Designing a minibinder for an archaeal tetratricopeptide repeat protein

Target sequence: MEQENHPLDGDLELKAREARVYVIAGEGYLKERWYSQADSCFYNALLLQPDNLDANLGIGQIHLESRAYAKAAERFQKALDLNPEHTRAQKCYTLAMELNAESKDDHTSSIRRIYEADVSEKTVN

Starting binder sequence: MKLKKKKLSKRELKIAEFVDERFDEELDIDVDDFDFDHSEKIAIKILLDVVDEFPDYDEDDLVEFALGLAFAWLEEFYEELEKKK

A model of the two together, with the target as the first chain:
Amino acid sequence: MEQENHPLDGDLELKAREARVYVIAGEGYLKERWYSQADSCFYNALLLQPDNLDANLGIGQIHLESRAYAKAAERFQKALDLNPEHTRAQKCYTLAMELNAESKDDHTSSIRRIYEADVSEKTVN
Amino acid sequence: MKLKKKKLSKRELKIAEFVDERFDEELDIDVDDFDFDHSEKIAIKILLDVVDEFPDYDEDDLVEFALGLAFAWLEEFYEELEKKK
Repeated sequence: MEQENHPLDGDLELKAREARVYVIAGEGYLKERWYSQADSCFYNALLLQPDNLDANLGIGQIHLESRAYAKAAERFQKALDLNPEHTRAQKCYTLAMELNAESKDDHTSSIRRIYEADVSEKTVN
Repeated sequence: MKLKKKKLSKRELKIAEFVDERFDEELDIDVDDFDFDHSEKIAIKILLDVVDEFPDYDEDDLVEFALGLAFAWLEEFYEELEKKK
């Protein structure tokens, strides 16, 4: 009897919209390789929605590109916990785990190719 | 972003004017301690304002377009700050 459409529902909608804006901004910063700004945006999205899949993917990508492979794998695992069928998360998790196990070579081009292919399918630029 | 060279539609011009006015209001501060964290919060605030002002547009497209304008604004503002030093 106390389940009504009221200020709490509006507050949750506002938080969800703000988190979405942070994610889109973070993805824009990441495309430009402004990693600090991208990381800040994704982190703020997680403050609003701790289970935001796209924010976890963004942070994971930043970790991959900075060669923090264990941290990247942790983020991609969280994304997979939210959606096990997420193709990019699956590919990136596998790559992060392989790189973490080896931990010594230069895979910068492979990491970026996966990201740019995925972004191209979503945003035709 | 490559928005500076594109001819903008009438609707895109309205969004650009709105963004410009909001940046003028938010960045009309002569502050020596301005930093990237502050500029990010201003940019996010303006993106949220854009979504509220133009509710008939697709949110993803609107935010992406406005973000491109914000990048151009922040680059220009940062260059102005460096000139004062």

All structures and effects on binding described here are computed predictions, not measurements.

1. If the binder carries Glu40Gln, would you predict stronger or weaker binding? Result: Stronger. In the binder's second helix, Glu40 hydrogen-bonds to target Ser40 and the backbone of Cys41, whose side it also rests against. Gln40 keeps the Ser40 bond and engages the target's Gln37 backbone instead. A neutral amide, which both donates and accepts hydrogen bonds, may suit this uncharged patch better. This variant becomes the baseline.

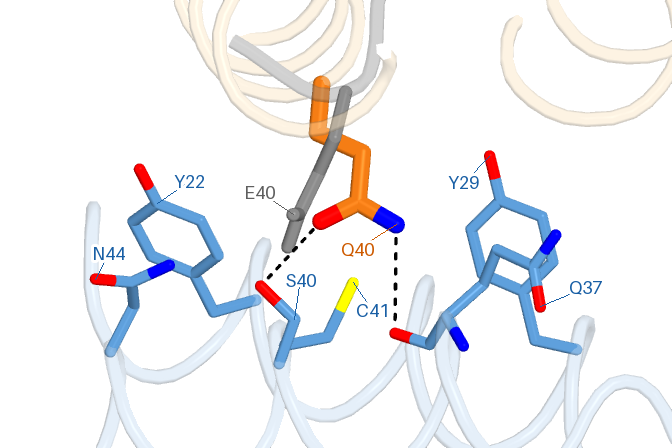
Glu40Gln near target Gln37, Ser40 and Cys41, with the old side chain gray, the new one orange and target residues blue. In every panel, a dashed line is a polar contact in that particular model; the text counts only contacts that most of the models share.

2. Does Met1His + Asp52Gln + Phe71Tyr improve predicted binding? Result: No, it makes it worse. The binder loses Met1's backbone hydrogen bond to target Glu32 and Asp52's salt bridge to target Arg17. Tyr71 only grazes the target, and binder Gln40 loses its hydrogen bonds. No single replacement can be blamed, and the baseline stays.

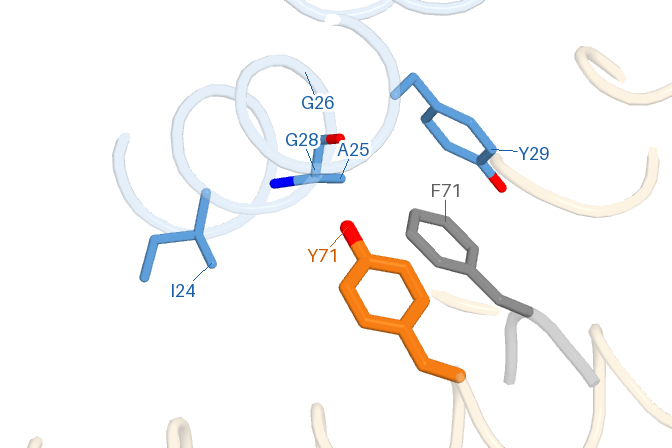
Phe71Tyr beside target Ile24, Ala25, Gly28 and Tyr29.

3. Does Phe71Leu make the binder less effective in the prediction? Result: No; about equally effective. In the binder's third helix, Phe71 lies against target Gly28 and Tyr29, while leucine reaches only Tyr29. An aromatic ring seems dispensable here, but the baseline keeps it.

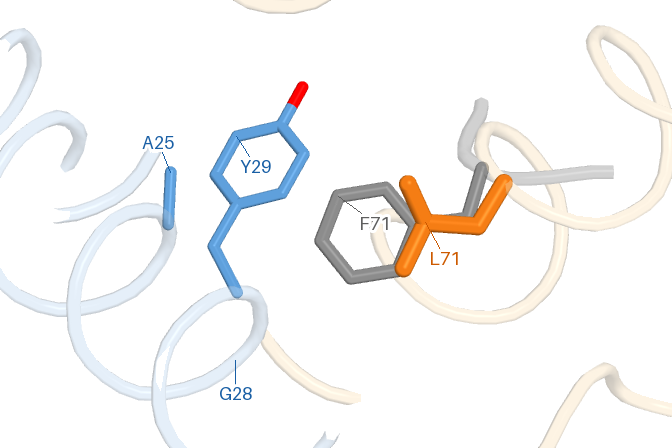
Phe71Leu beside target Ala25, Gly28 and Tyr29.

4. With Ala43Leu, would you expect a stronger or weaker binder? Result: Much stronger, by the prediction. Ala43, in the binder's second helix, has no lasting target contact, whereas leucine reaches the ring of target Tyr29. The added nonpolar contact plausibly outweighs the loss of binder Met1's hydrogen bond to target Glu32. Leu43 joins the baseline.

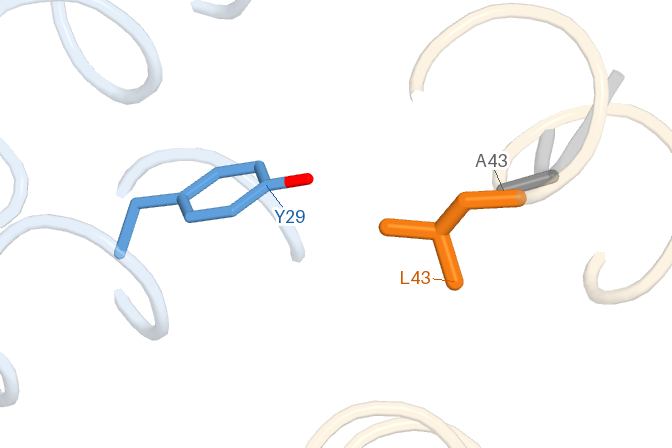
Ala43Leu beside target Tyr29.

5. Does Leu48Ile improve modelled binding? Result: No, it worsens it. Leu48, also in the binder's second helix, nestles against target Arg17, Glu18 and Val21, and isoleucine misses Arg17. Since the two side chains are equal in size and similarly hydrophobic, shape probably matters. Leu48 stays.

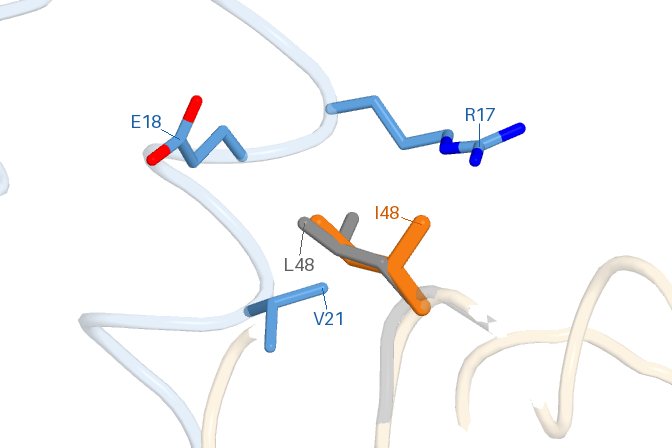
Leu48Ile beside target Arg17, Glu18 and Val21.

6. Does Asp49Ala + Glu64Arg make the binder less effective in the prediction? Result: No, more effective. Binder position 49 has no stable target contact before or after. In the third helix, Glu64 only brushes target Ile24, while Arg64 lies against it, despite approaching the positive charge of target Arg20. Better packing or the removal of negative charge could contribute. Both replacements enter the baseline.

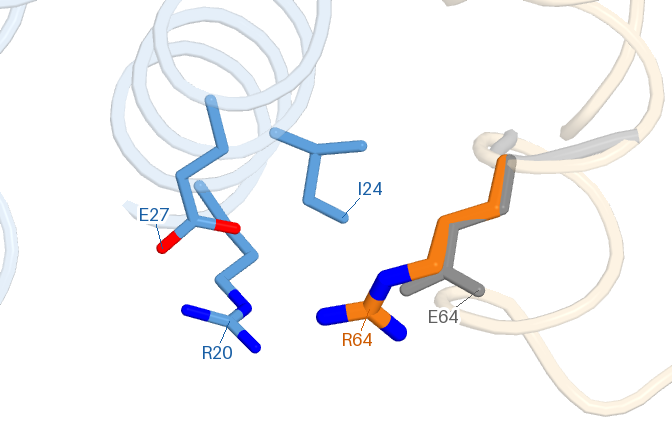
Glu64Arg beside target Arg20, Ile24 and Glu27.

7. Would Leu48Glu give a stronger or weaker binder in the model? Result: Much weaker. Glutamate still touches target Glu18 and Val21 but loses Arg17, and the salt bridge from binder Glu59 to Arg17 disappears. Repulsion from Glu18 probably adds to the cost of giving up a hydrophobic side chain. The baseline is unchanged.

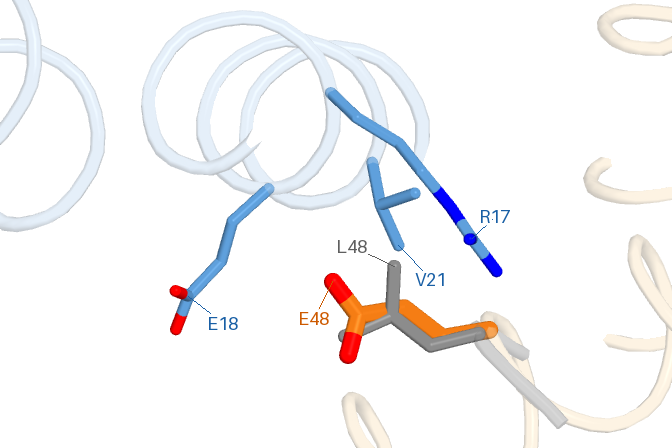
Leu48Glu beside target Arg17, Glu18 and Val21.

8. Does Leu47Met improve predicted binding? Result: No, it makes it worse. Either side chain touches target Val21, but with methionine the neighboring binder Leu48 loses its own hold on Val21. Flexible methionine may support this hydrophobic cluster less well than branched leucine, which is retained.

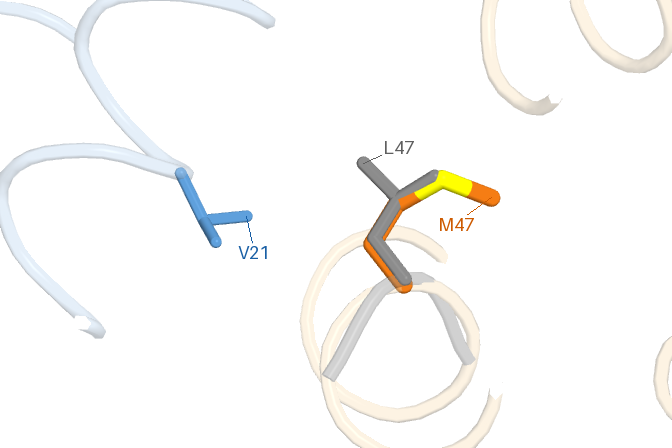
Leu47Met beside target Val21.

9. Does Leu47Met + Leu48Asp + Asp60Trp reduce the binder's predicted effectiveness? Result: Yes, greatly. The variant replaces the leucines covering target Val21 and the aspartate that pairs with target Arg20 and touches Ile24. The model cannot place this binder reliably, so its new contacts are unknown. The baseline stands.

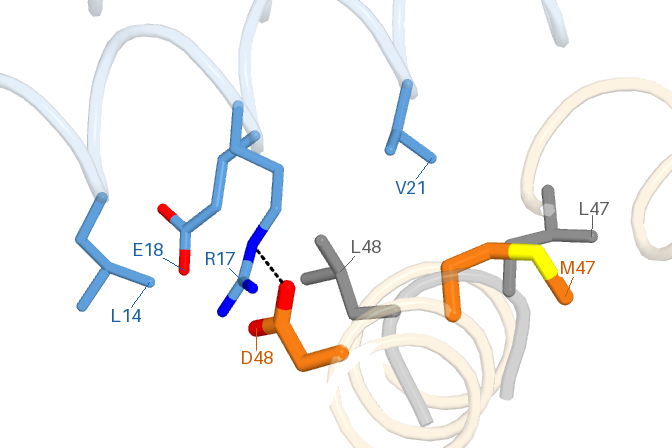
Leu48Asp and Leu47Met near target Leu14, Arg17, Glu18 and Val21.

10. With Tyr78Phe, would you predict stronger or weaker binding? Result: Neither; comparable to before. Position 78, late in the binder's third helix, makes no persistent target contact with either ring, so removing the hydroxyl probably matters little. Tyr78 stays.

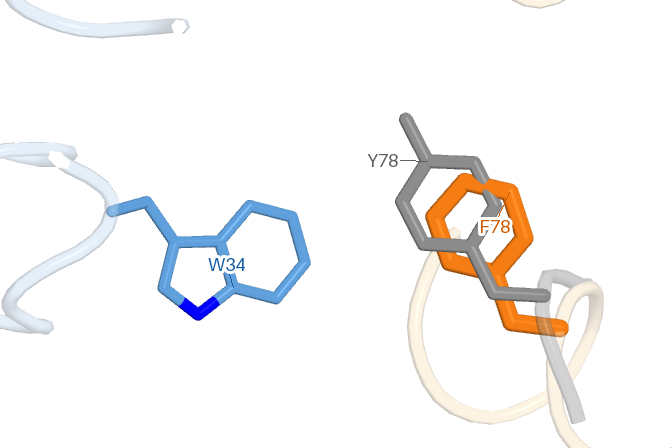
Tyr78Phe with target Trp34.

11. Does Phe36Pro + Ser39Ala + Val51Leu improve computed binding? Result: Yes. In the binder's second helix, Pro36 settles against target Gln37, which phenylalanine only skims. Leu51 keeps valine's contact with target Arg17 and adds a backbone hydrogen bond to it, while position 39 remains out of contact. Binder Gln40 gains packing with target Tyr29 but loses a hydrogen bond to Asn44. Binder Leu43 and Leu48 release target Tyr29 and Arg17, respectively. The gain belongs to the set, which is carried forward whole.

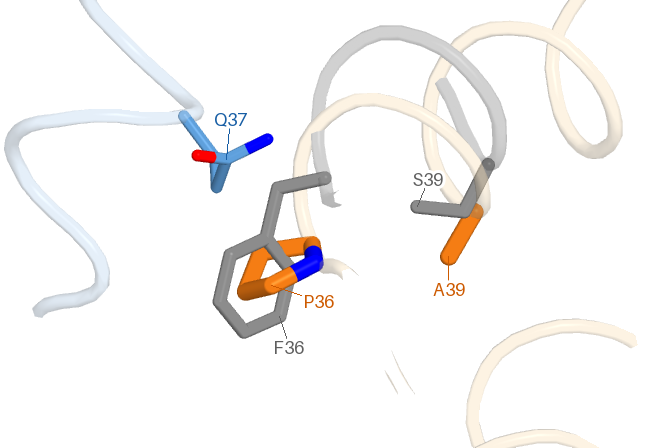
Phe36Pro and Ser39Ala near target Gln37.

12. Does Ile15Val + Arg64Tyr make the binder less effective in the model? Result: Yes, far less effective. In the current baseline, Arg64 forms a salt bridge with target Glu27, and tyrosine keeps only the contact with target Ile24. Binder Pro36, Asp60 and Leu67 also lose packing. Position 15, in the binder's first helix, is off the interface but could affect the fold, so the cause is unresolved. Neither replacement is kept.

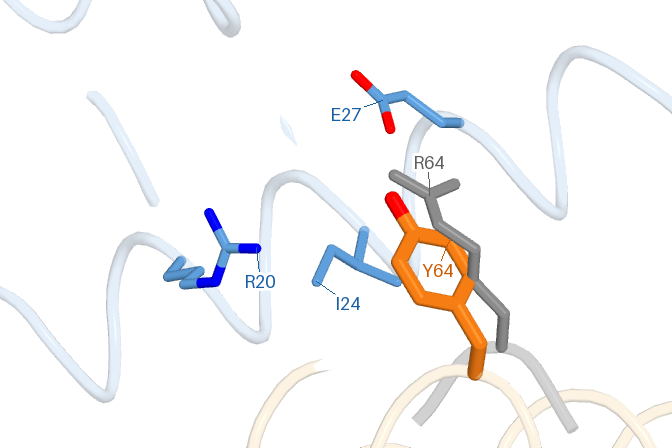
Arg64Tyr beside target Arg20, Ile24 and Glu27.

13. Would Arg64Thr give stronger or weaker predicted binding? Result: Neither; about the same. Threonine gives up the salt bridge to target Glu27 and hardly reaches Ile24, but it also avoids the like charge of target Arg20, against which binder Asp60 now packs. These effects may cancel, suggesting that the bridge is not essential. Arg64 remains.

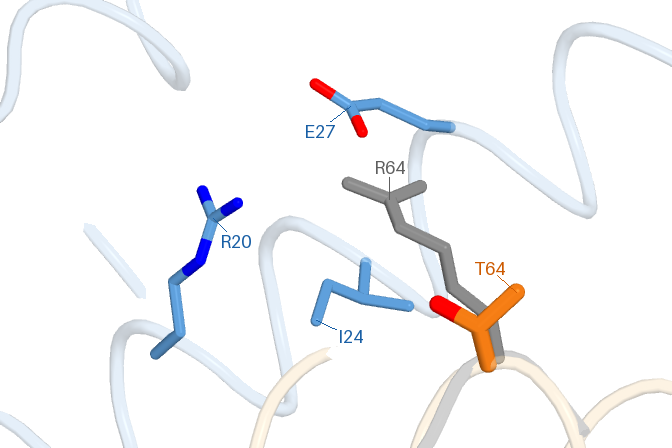
Arg64Thr beside target Arg20, Ile24 and Glu27.

14. Does Pro36Tyr + Gln40His + Arg64Glu improve predicted binding? Result: No, it worsens it. Tyr36 loses touch with target Gln37. His40 hydrogen-bonds to target Tyr29 but abandons glutamine's contacts with Gln37, Ser40 and Cys41. Glu64 only grazes target Ile24 and cannot pair with Glu27. Any of these losses could contribute, and the baseline holds.

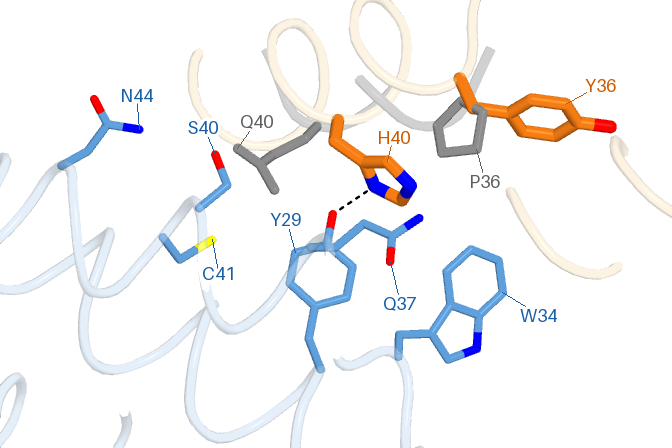
Gln40His and Pro36Tyr near target Tyr29, Gln37, Ser40 and Cys41.

15. Does Leu48Asp reduce the binder's expected effectiveness? Result: Yes, it is predicted to be less effective. Aspartate gains a salt bridge and a backbone hydrogen bond with target Arg17 but leaves target Glu18 and Val21. The polar contacts apparently do not repay the loss of leucine's packing, so Leu48 stays.

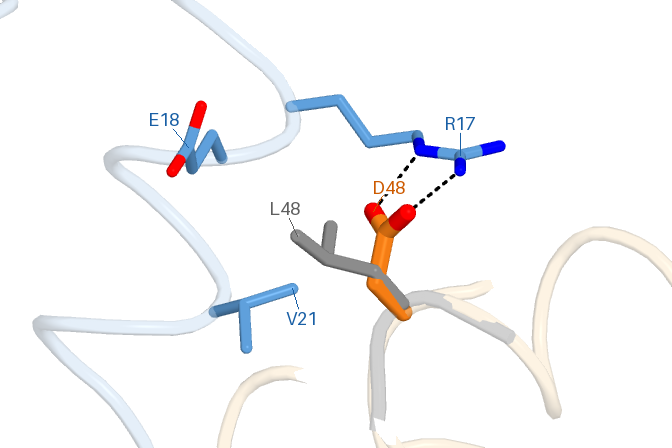
Leu48Asp beside target Arg17, Glu18 and Val21.

16. With Gln40Asn + Leu48His, would you predict a stronger or weaker binder? Result: Much weaker. Asparagine, one carbon shorter than glutamine, bonds to target Tyr29 and no longer reaches Gln37, Ser40 or Cys41. His48 touches target Glu18 and Val21 as leucine does, but with a more polar ring. Either change may be costly, and neither is adopted.

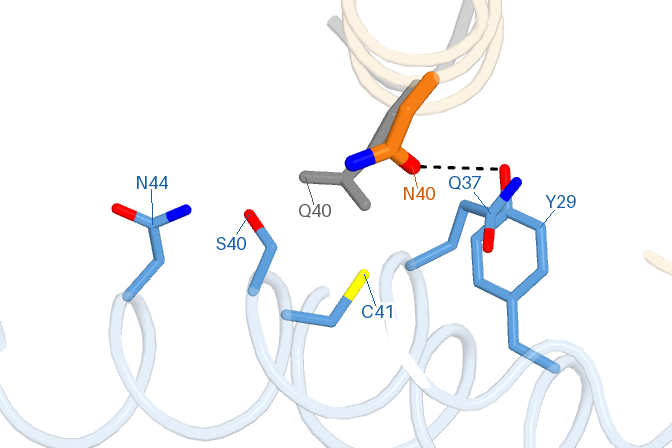
Gln40Asn near target Tyr29, Gln37, Ser40 and Cys41.

17. Does Gln40Gly + Leu48Ala + Phe71Leu improve modelled binding? Result: No, it makes it far worse. Gly40 and Ala48 scarcely reach the target, and binder Pro36 lets go of target Gln37. Leu71 keeps target Gly28 and Tyr29 but loses Glu32. Since Phe71Leu alone is neutral on an earlier baseline, the truncations at 40 and 48 are the likelier causes. The baseline stays.

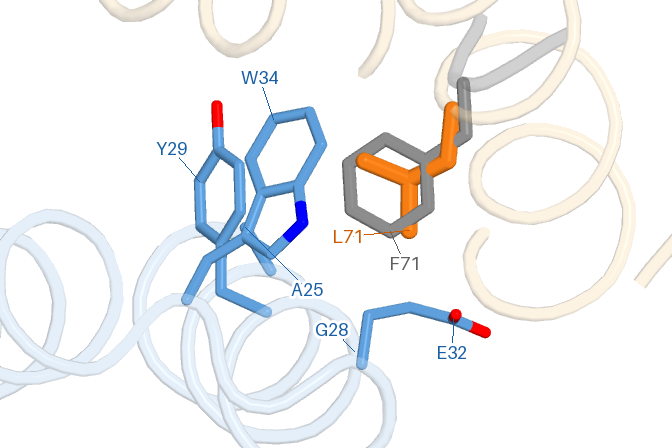
Phe71Leu beside target Gly28, Tyr29 and Glu32.

18. Does Pro36Gly + Phe71Tyr make the binder less effective in the prediction? Result: Yes, much less effective. Gly36 leaves target Gln37 and may loosen the binder's helix. Tyr71 hydrogen-bonds to the backbone of target Gly28 and still touches Glu32, but no longer packs against Gly28 or Tyr29. Among other shifts, binder Arg64 loses target Ile24 and Glu27. The two effects cannot be separated, and both replacements are dropped.

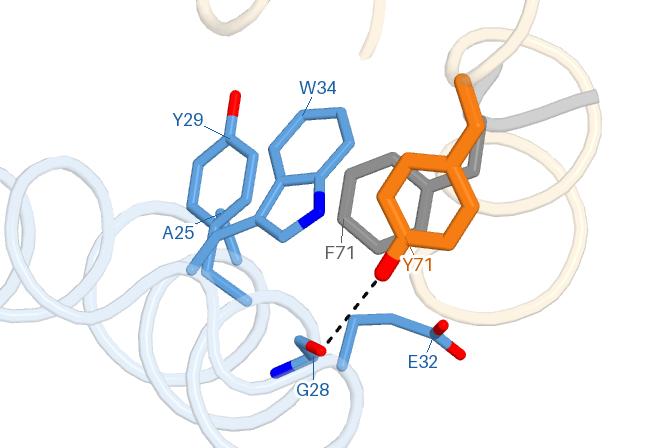
Phe71Tyr beside target Gly28, Tyr29 and Glu32.

19. Would Asp60Glu give stronger or weaker predicted binding? Result: Neither; comparable to before. Both acids form a salt bridge with target Arg20 and rest against Ile24, so this third-helix position seems to tolerate the extra length. Asp60 stays.

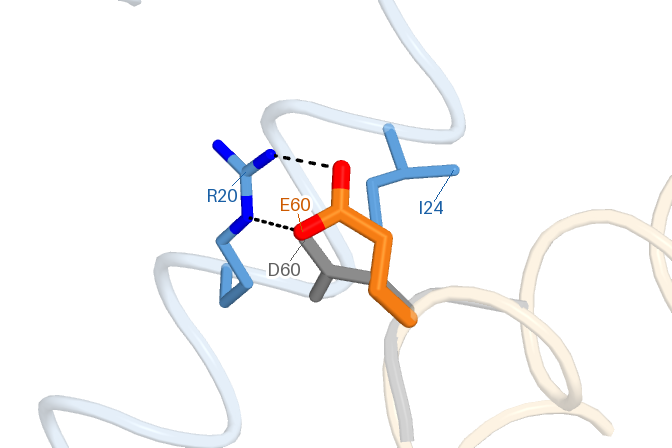
Asp60Glu beside target Arg20 and Ile24.

The best design is variant 11, which carries Phe36Pro + Ser39Ala + Glu40Gln + Ala43Leu + Asp49Ala + Val51Leu + Glu64Arg. Its interface is modelled with confidence, and it is predicted to bind far better than the starting design.

Final binder sequence: MKLKKKKLSKRELKIAEFVDERFDEELDIDVDDFDPDHAQKILIKILLAVLDEFPDYDEDDLVRFALGLAFAWLEEFYEELEKKK

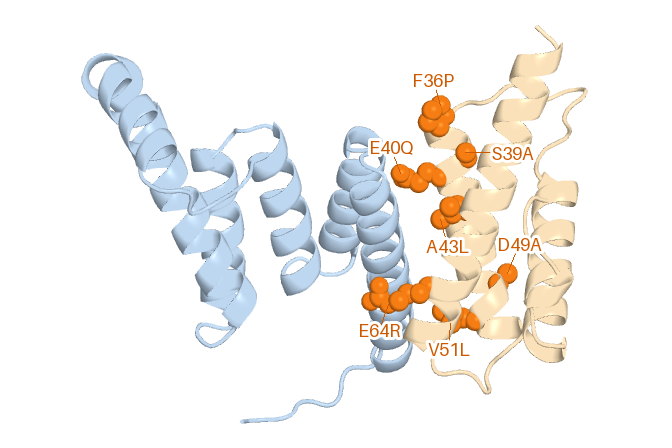
The final complex, with the target pale blue, the binder pale orange and side chains that differ from the start shown as orange spheres.

Against this helical target surface, the predictions favor a hydrophobic center. Binder Ile44, Leu47 and Leu48 cover target Val21, while binder Val63 and Leu67 cover target Ile24. Leucine is preferred at 47 and 48, where every alternative tried alone fares worse. Binder position 71 takes phenylalanine or leucine against target Tyr29. Leucine at 43 gives the largest predicted gain, although its Tyr29 contact does not persist in the final model.

Around that center, the predictions favor glutamine at binder position 40, reaching target Ser40 and the Gln37 backbone. Binder acids at 52 and 59 pair with target Arg17, and either acid at 60 pairs with target Arg20. Binder position 64 accepts arginine or threonine. Pro36 and Leu51 touch target Gln37 and Arg17, respectively, but their benefit is seen only as part of a set.

The predictions argue against acids at binder position 48, even one that gains a salt bridge, and against methionine at 47. Shortening Gln40, replacing Pro36, and placing tyrosine at 64 or 71 also call for caution, though the evidence there comes only from combined replacements.